# Reading a binder interface on a glutaredoxin-like protein

The target is a glutaredoxin-like protein from the nematode Steinernema; glutaredoxins are small proteins best known for thiol-disulfide chemistry. The binder is a 77-residue minibinder made of three helices. Structures and outcomes alike are computed here: plausible, perhaps, but never measured.

Target sequence: MHSLARISQAVSISGIRRFSSAAPTKLQFQLVTSDHCSLCFHFKKHFGNYVSSRGLDWTLQEVDIQSDKDLFEKYKYDIPVLLLDGNLVLKHRFSRILLERHLGIYEE

Starting binder sequence: QEEDEEEIFDFYREFFKPVVEAMSFATIKKALSTLKPILEYFASRIEEDDDEEAFRFFIFLDIFYNALFIILNEKAQ

Structure prediction before any mutation:
């Protein structure tokens, strides 16, 4: 008997439709980095994979934390830091869940 | 889970800052030289996100390494 499979399918369809919202197609993020950021390669790799897999036109402008005293004093121990329009989005590593929550497009 | 993780990393940063600030210039340099190959090992091996414990340890070490490096540069000024 396949009643569990039918229940699972119904929940999946209903959940997707109720929770989905379209991702913005164009965004420019800033990634605050430093010369000695071993996590930055990992962050850029996962950000790129996310953007590519969803066909998004999102860009990442790298900003050296040493080039801006305000960024340095605020984030010097938090890099890599992802910003959008000056607002903090992520610290330390890429997270799809936190990114999508900040953008209001997170699927439950 | 990921929200709790950010709080844990913020705690590590606040914990490490005064500890590293109390370290001598020579001790910081030795800690950096010891940690650098360890971080390079983790950076070369993190190609899958399946091992969360190893990756969290990598972030922990990276936060500590960055604190060491920043404070060393401040002490050199």
């Amino acid at each position: 008997m396949h009643s569990l499979a039918r229940i699972s399918q119904a929940v999946s369809i209903s959940g997707i439709r109720r929770f989905s919202s379209a991702a913005p197609t164009k965004l420019q993020f800033q990634l605050v980095t430093s010369d000695h950021c071993s996590l930055c390669f990992h962050f850029k790799k996962h950000f790129g994979n996310y953007v590519s897999s969803r066909g998004l036109d999102w860009t990442l402008q790298e900003v050296d934390i040493q080039s801006d005293k305000d960024l340095f004093e605020k984030y010097k121990y938090d890099i890599p830091v992802l910003l959008l329009d000056g607002n903090l989005v992520l610290k330390h590593r890429f997270s799809r869940i936190l990114l999508e929550r900040h953008l209001g497009i997170y699927e439950e | 889970q990921e929200e709790d993780e950010e709080e844990i990393f913020d705690f590590y940063r606040e914990f490490f800052k005064p500890v590293v600030e109390a370290m001598s210039f020579a001790t910081i340099k030795k800690a950096l030289s010891t940690l650098k190959p360890i971080l390079e090992y983790f950076a070369s091996r993190i190609e899958e996100d399946d091992d969360e414990e190893a990756f969290r340890f990598f972030i922990f070490l990276d936060i500590f390494y960055n604190a060491l490096f920043i404070i060393l540069n401040e002490k050199a000024q």

The target site mixes greasy and charged surface. Leu39, Phe72, Tyr77, Ile97 and Leu98 offer nonpolar or aromatic contact, Lys91 and Arg93 carry positive charge, and Asp78 is negative. His36, His42, His46 and His92 lie among them. Binder helices 1 and 3 supply most of the contacts. Each candidate below is compared with the best design so far, called the reference, which at first is the starting binder.

## Phe55→Asp/Ile59→Phe/Ile70→Asp

All three positions lie on binder helix 3. Phe55 rests on target His42 and Arg93, Ile59 touches Leu39, His92 and Arg93, and Ile70 covers Lys76 and Tyr77. Together, the substitutions are predicted to be strongly deleterious, so the reference stays. The model gives no reliable placement for the new side chains. A likely reason is that two acidic groups replace nonpolar ones on greasy contacts, though the three changes are not separated.

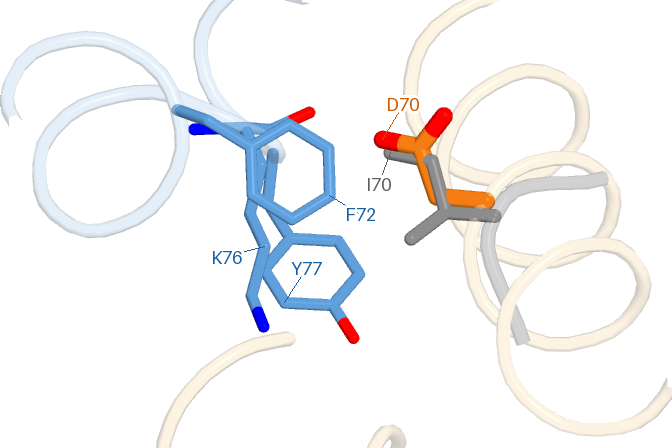
Ile70→Asp near target Phe72, Lys76 and Tyr77, with the old side chain gray, the new one orange and target residues blue, the variant being laid onto the earlier design's pose. Dashes in these pictures mark polar contacts in a single prediction; the discussion ignores those that don't recur across predictions.

## Glu2→Asn/Asp49→Thr/Arg56→Trp

On helix 1, Glu2 lies against target Ile97 and Leu98. Asp49, in a loop, hydrogen-bonds to His46, while Arg56 on helix 3 sits close to the like-charged Arg93. This combination is predicted to be deleterious, and none of it is kept. With no dependable pose for the changed residues, the contacts cannot say which substitution matters.

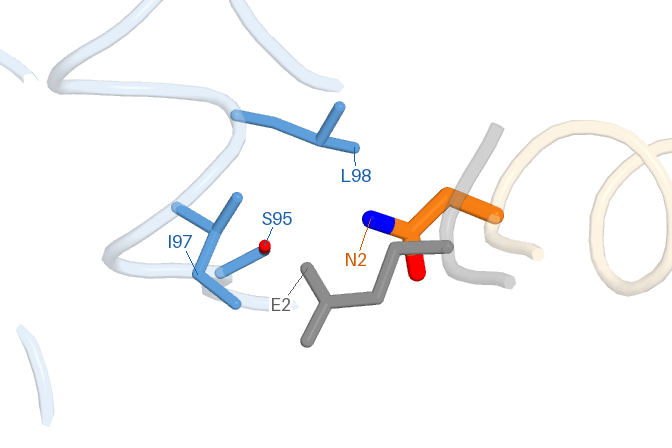
Glu2→Asn near target Ser95, Ile97 and Leu98.

## Phe55→Met

Here Phe55, which rests on target His42 and Arg93, is changed alone. The substitution is predicted to be neutral, and the reference keeps Phe55. Met55 touches the same two residues, and binder Glu48 now also meets His46. Methionine is long and nonpolar, which probably lets it stand in for the aromatic ring.

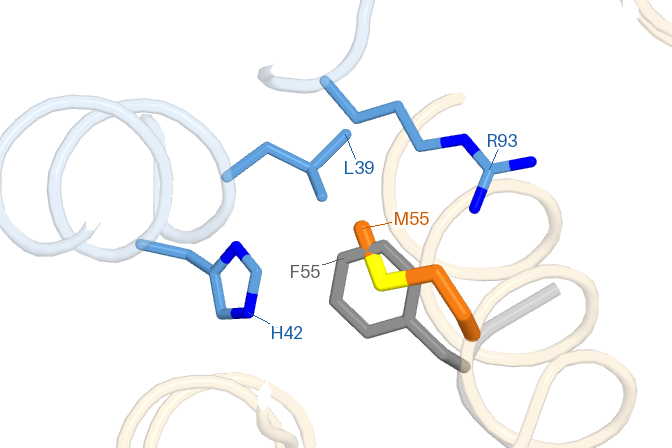
Phe55→Met near target Leu39, His42 and Arg93.

## Glu6→Gln/Arg13→Lys/Ile59→Val

Glu6 only grazes target Lys91. Arg13, also on helix 1, rests on Tyr77 and forms a salt bridge with Asp78, despite lying near the positive Lys91. Ile59 touches Leu39, His92 and Arg93. The set is predicted to be strongly beneficial, and all three substitutions enter the reference. The Gln6 side chain hydrogen-bonds to the backbone of Lys91, Lys13 keeps every contact of Arg13, and Val59 retains only Leu39. Elsewhere, Phe55 reaches Leu39 and the Asn66 side chain bonds to the backbone of Lys76. Gln6's new hydrogen bond may help, but the gain cannot be assigned to one change.

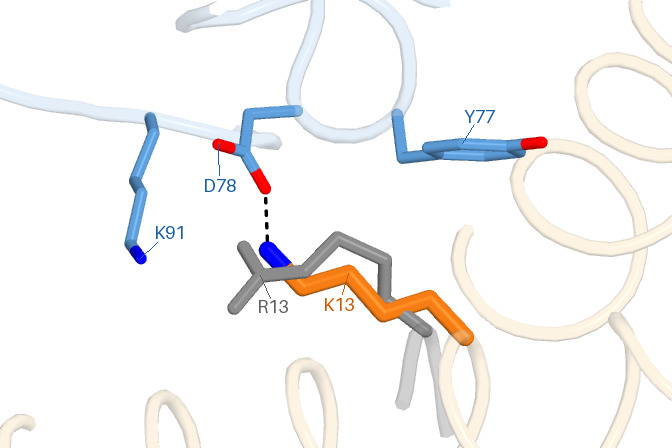
Arg13→Lys near target Tyr77, Asp78 and Lys91.

## Lys13→Gln/Glu48→Ile/Phe55→Thr/Asp62→Glu

Lys13 pairs with target Asp78 and rests on Tyr77; Glu48, in a loop, lies against His46. Phe55 covers Leu39, His42 and Arg93, while Asp62 rests on Leu39 and its side chain hydrogen-bonds to that residue's backbone. The four substitutions are together predicted to be strongly deleterious, leaving the reference as it was. No trustworthy pose emerges. Gln13 has no charge to pair with Asp78, one plausible cause among four entangled changes.

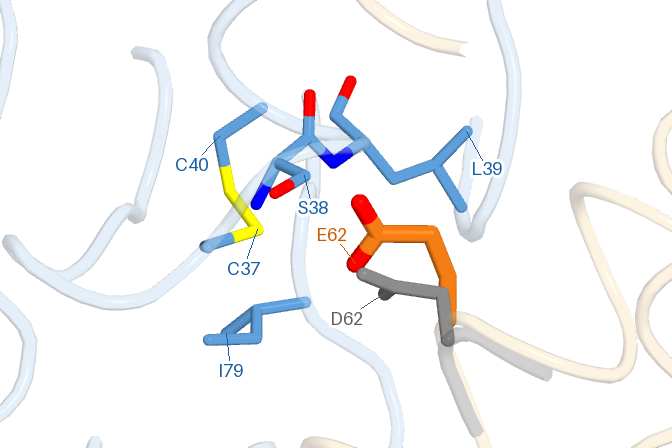
Asp62→Glu near target Cys37, Ser38, Leu39, Cys40 and Ile79, with the variant laid onto the earlier design's pose.

## Glu3→Asp/Phe9→Arg/Asp10→Glu

These are three neighbors on helix 1. Glu3 grazes target Leu98 and Arg101, Phe9 rests on His92 and Arg93, and Asp10 forms a salt bridge with Lys91 while sitting near the like-charged Asp78. Predicted to be strongly deleterious, the trio is set aside. Arg9 hydrogen-bonds to His92 and to the backbone of Tyr77, yet Asp3 and Glu10 hold no steady target contact. The lost salt bridge to Lys91 may outweigh Arg9's new bonds.

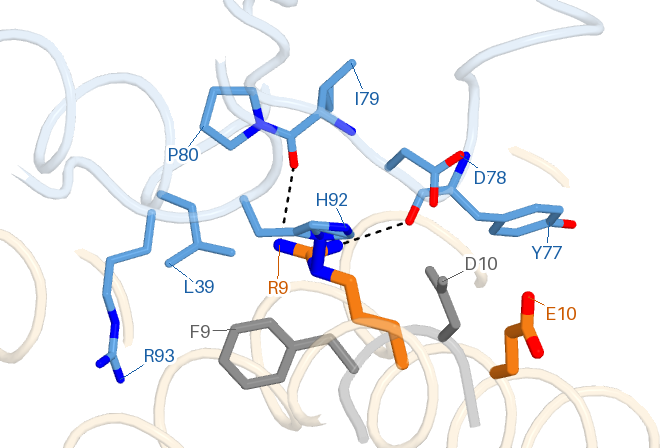
Phe9→Arg and Asp10→Glu near target Leu39, Tyr77, Asp78, Ile79, Pro80, His92 and Arg93.

## Glu5→Ile

Glu5, on helix 1, forms a salt bridge with target Arg93. Replacing it alone is predicted to be strongly deleterious, so Glu5 remains. Ile5 rests on His92 instead, and although Glu2 and Gln6 gain hydrogen bonds to Ser95 and His92, Asp10 loses its salt bridge with Lys91. Isoleucine has no charge to answer Arg93, which probably accounts for much of the loss.

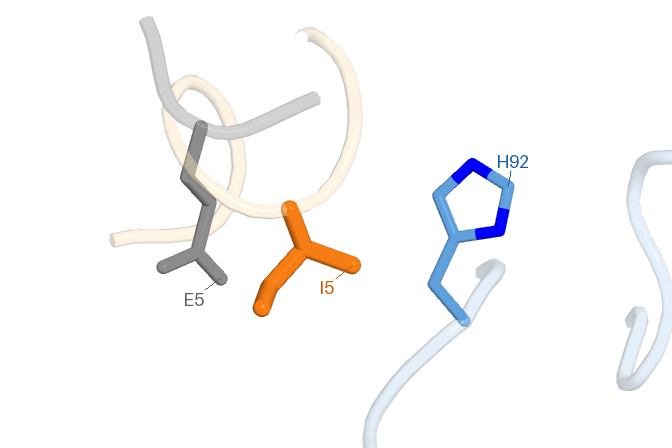
Glu5→Ile near target His92, with the old binder laid onto the new pose.

## Asn66→Trp

On helix 3, the Asn66 side chain hydrogen-bonds to target His36 and to the backbone of Lys76, and it rests on Ile79. This single substitution is predicted to be deleterious; Asn66 stays. Trp66 actually touches more of the target, adding Ser34, Ile65 and Phe72 and keeping the bond to the Lys76 backbone. But the salt bridges from Asp10 to Lys91 and from Lys13 to Asp78 disappear. The bulky ring may be accommodated at their expense.

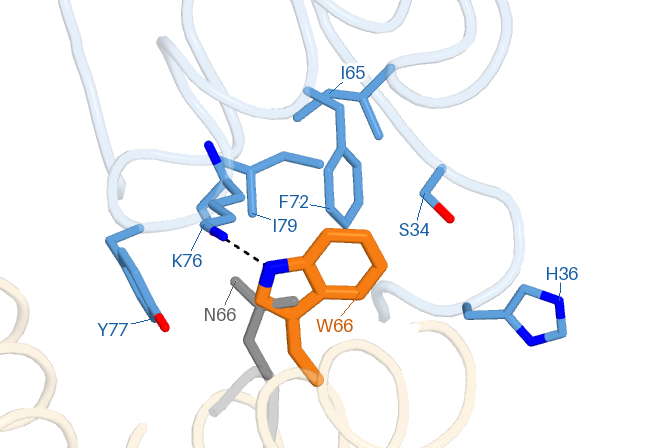
Asn66→Trp near target Ser34, His36, Ile65, Phe72, Lys76, Tyr77 and Ile79.

## Glu3→Gln/Gln6→Asn/Leu39→Pro

Glu3 grazes target Leu98 and Arg101, and the Gln6 side chain bonds to the backbone of Lys91. The binder's own Leu39, on helix 2, just brushes target Ser38. As a group, these substitutions are predicted to be deleterious, and the reference does not change. Gln3 has no steady contact, Asn6 touches Lys91 without the hydrogen bond, and Pro39 still brushes Ser38. Proline generally fits poorly inside a helix, a possible reason, though not an isolated one.

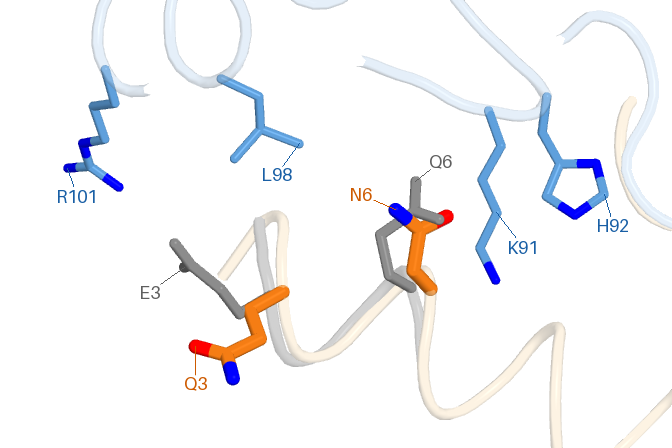
Gln6→Asn and Glu3→Gln near target Lys91, His92, Leu98 and Arg101.

## Ile46→Ala

Ile46 sits in a binder loop, where its backbone hydrogen-bonds to target His42. Trimming the side chain is predicted to be deleterious, so isoleucine is retained. Ala46 loses the steady contact, Phe55 loses Leu39, and Ile70 loses Tyr77. Alanine has a backbone too, so the smaller side chain perhaps supports the loop less well.

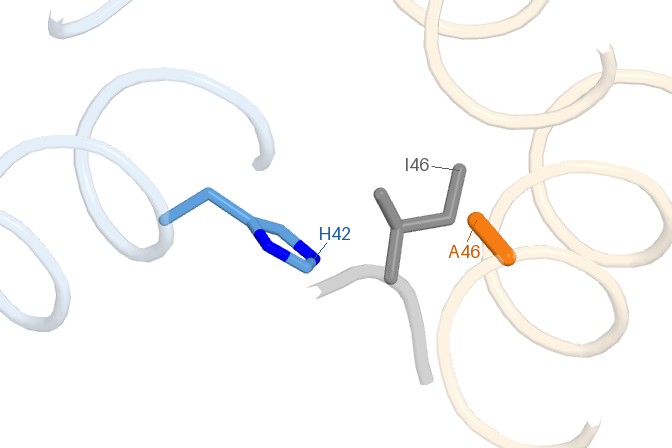
Ile46→Ala near target His42.

## Arg56→Gln

Arg56, on helix 3, makes no steady contact in the current reference, though in the starting design it lies near target Arg93. The substitution is predicted to be beneficial, and Gln56 joins the reference. Gln56 grazes Arg93, and Asp10 gains a hydrogen bond to His92, while Ile63 lets go of His92. Removing a positive charge close to Arg93 probably eases repulsion.

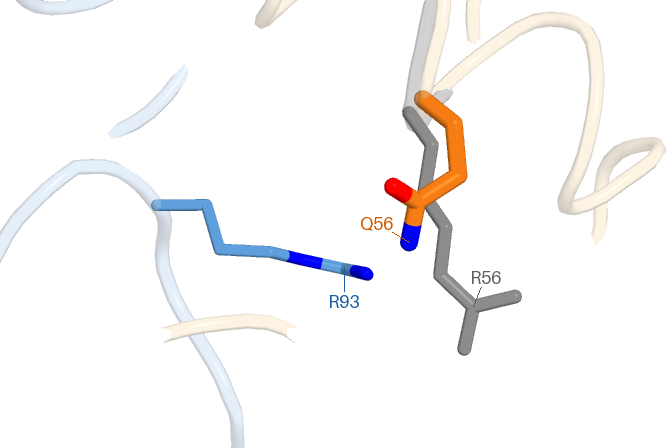
Arg56→Gln near target Arg93.

## Phe9→Ile/Phe55→Leu/Phe58→Tyr

Three aromatic residues change at once. Phe9 covers target His92 and Arg93, Phe55 covers Leu39, His42 and Arg93, and Phe58 on helix 3 covers Ser38, Leu39 and His42. The prediction is strongly deleterious, and the reference keeps all three phenylalanines. The binder's pose shifts: Ile9 holds only His92, Leu55 merely brushes Arg93, and Tyr58 gains a hydrogen bond to Ser38 but loses His42. Smaller side chains at 9 and 55 may leave the surface less well covered, though the effects are not separated.

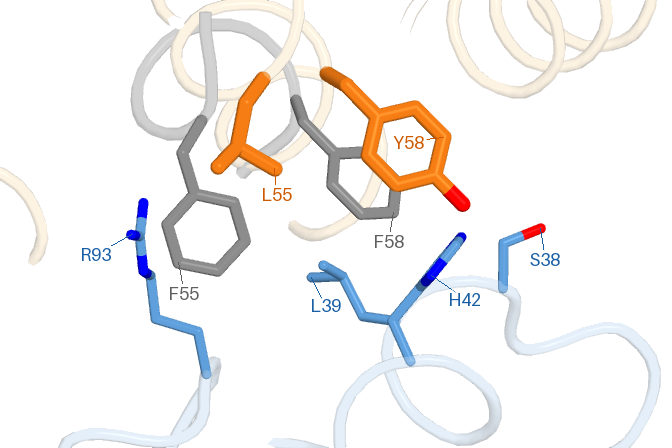
Phe58→Tyr and Phe55→Leu near target Ser38, Leu39, His42 and Arg93.

## Glu2→Asp/Lys17→Asp/Phe55→Leu

Glu2 rests on target Leu98, Lys17 on Tyr77, and Phe55 on Leu39, His42 and Arg93. This mixture, too, is predicted to be strongly deleterious and is not adopted. No confident arrangement is available for the new residues, so the contacts leave the cause open.

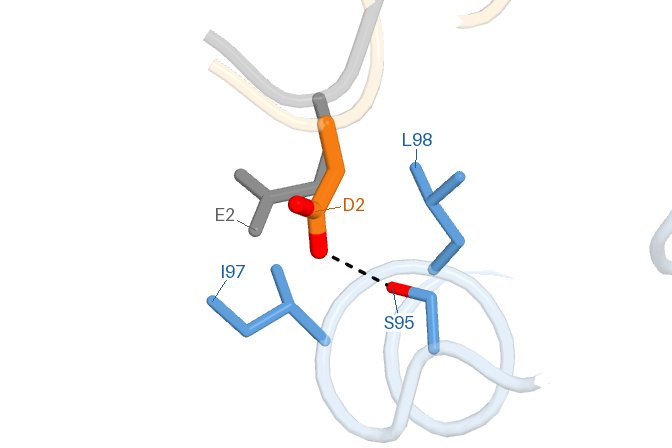
Glu2→Asp near target Ser95, Ile97 and Leu98.

## Phe55→Met, in the current reference

The methionine substitution returns, now with Phe55 touching target Leu39 as well as His42 and Arg93. Again it is predicted to be neutral, and phenylalanine stays. Met55 keeps His42 and Arg93 but gives up Leu39, and binder Tyr65 loses His36. Methionine's nonpolar bulk seems sufficient here.

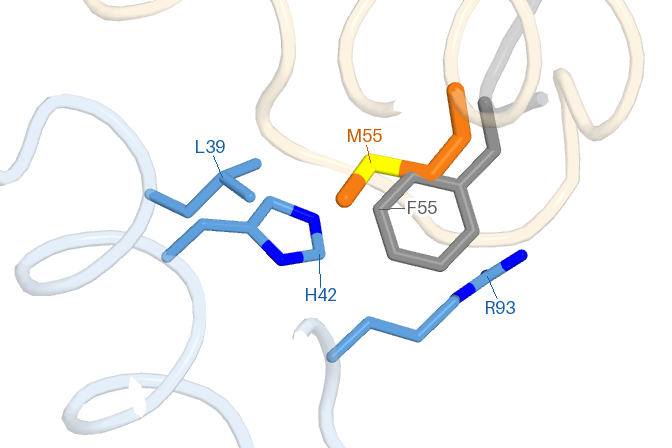
Phe55→Met near target Leu39, His42 and Arg93, in the current reference.

## Glu2→Asp/Tyr12→Leu/Glu21→Lys/Phe69→Trp

Glu2 rests on target Leu98 and Phe69, on helix 3, on His36. Tyr12 and Glu21, both on helix 1, have no steady target contact. The combination is predicted to be beneficial, and all four substitutions carry forward. Asp2 keeps Leu98 and hydrogen-bonds to Ser95; Trp69 keeps His36 and reaches Gln66. Leu12 and Lys21 still touch nothing steadily. The larger aromatic surface of Trp69 may contribute, but no single change can claim the gain.

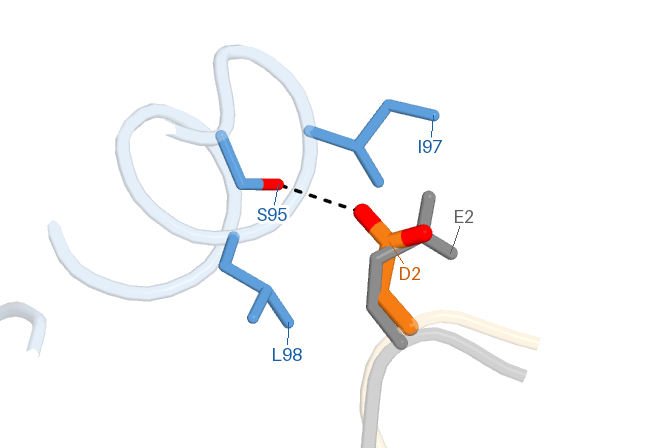
Glu2→Asp near target Ser95, Ile97 and Leu98, in the current reference.

## Leu39→Val/Glu47→Asp/Asn73→Tyr

The binder's Leu39 brushes target Ser38, Glu47 in a loop forms a salt bridge with Lys45, and Asn73 on helix 3 has no steady contact. These substitutions are predicted to be beneficial together, and all three are kept. Val39 and Asp47 preserve the earlier contacts, while Tyr73 now rests on Phe72. Glu48 also gains a salt bridge with Arg93, though Asp10 loses its bond to His92. Tyr73's aromatic contact is a plausible contributor, not a proven one.

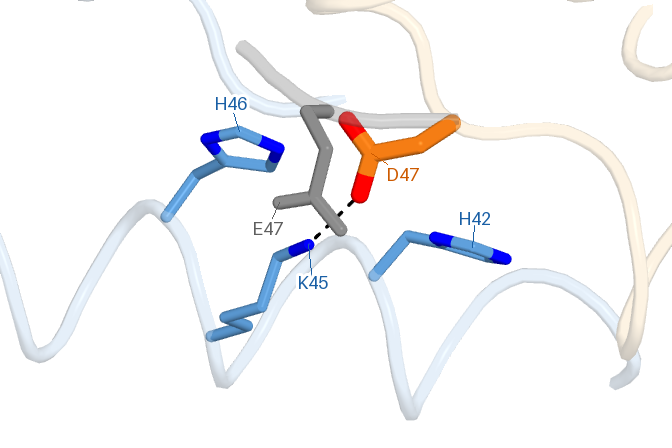
Glu47→Asp near target His42, Lys45 and His46.

## The best design

The last reference is the overall best, predicted to be strongly beneficial relative to the start.

Final binder sequence: QDEDEQEIFDFLKEFFKPVVKAMSFATIKKALSTLKPIVEYFASRIDEDDDEEAFQFFVFLDIFYNALWIILYEKAQ

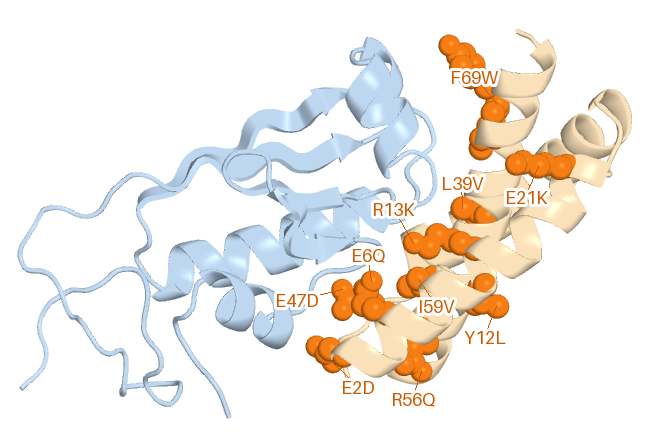
The whole final complex, with the target pale blue, the binder pale orange and the side chains that differ from the start shown as orange spheres.

## What this target wants from a binder

The predictions favor a nonpolar patch on helix 3 flanked by well-placed charges. Position 55 needs nonpolar bulk over Leu39, His42 and Arg93: Phe and Met are predicted to be equivalent, whereas Asp, Thr and Leu appear only in losing combinations. Phe9 and Phe58 are best kept aromatic, although their replacements were never tested alone. Val59 is a reasonable choice beside Leu39, again on combined evidence.

Around that patch, charge should complement the target. Glu5 facing Arg93 has the clearest support, since its loss alone is costly in the model. Asp10 toward Lys91 and Lys13 toward Asp78 fit the same pattern, with less certainty. At position 56, neutral Gln is favored over Arg near Arg93, but Trp appears only in a losing set.

Polar fit matters as well. Asn66 is favored over Trp, a reminder that more contact is not always better, and Gln6 suits the backbone of Lys91. Ile46 should keep its bulk. At the edges, Asp2, Trp69 and Tyr73 are promising, but each arrived in company; Asp2 also appears in a losing set. Above all, avoid acids on the greasy patch, uncharged residues in place of Glu5, and, more tentatively, proline in helix 2.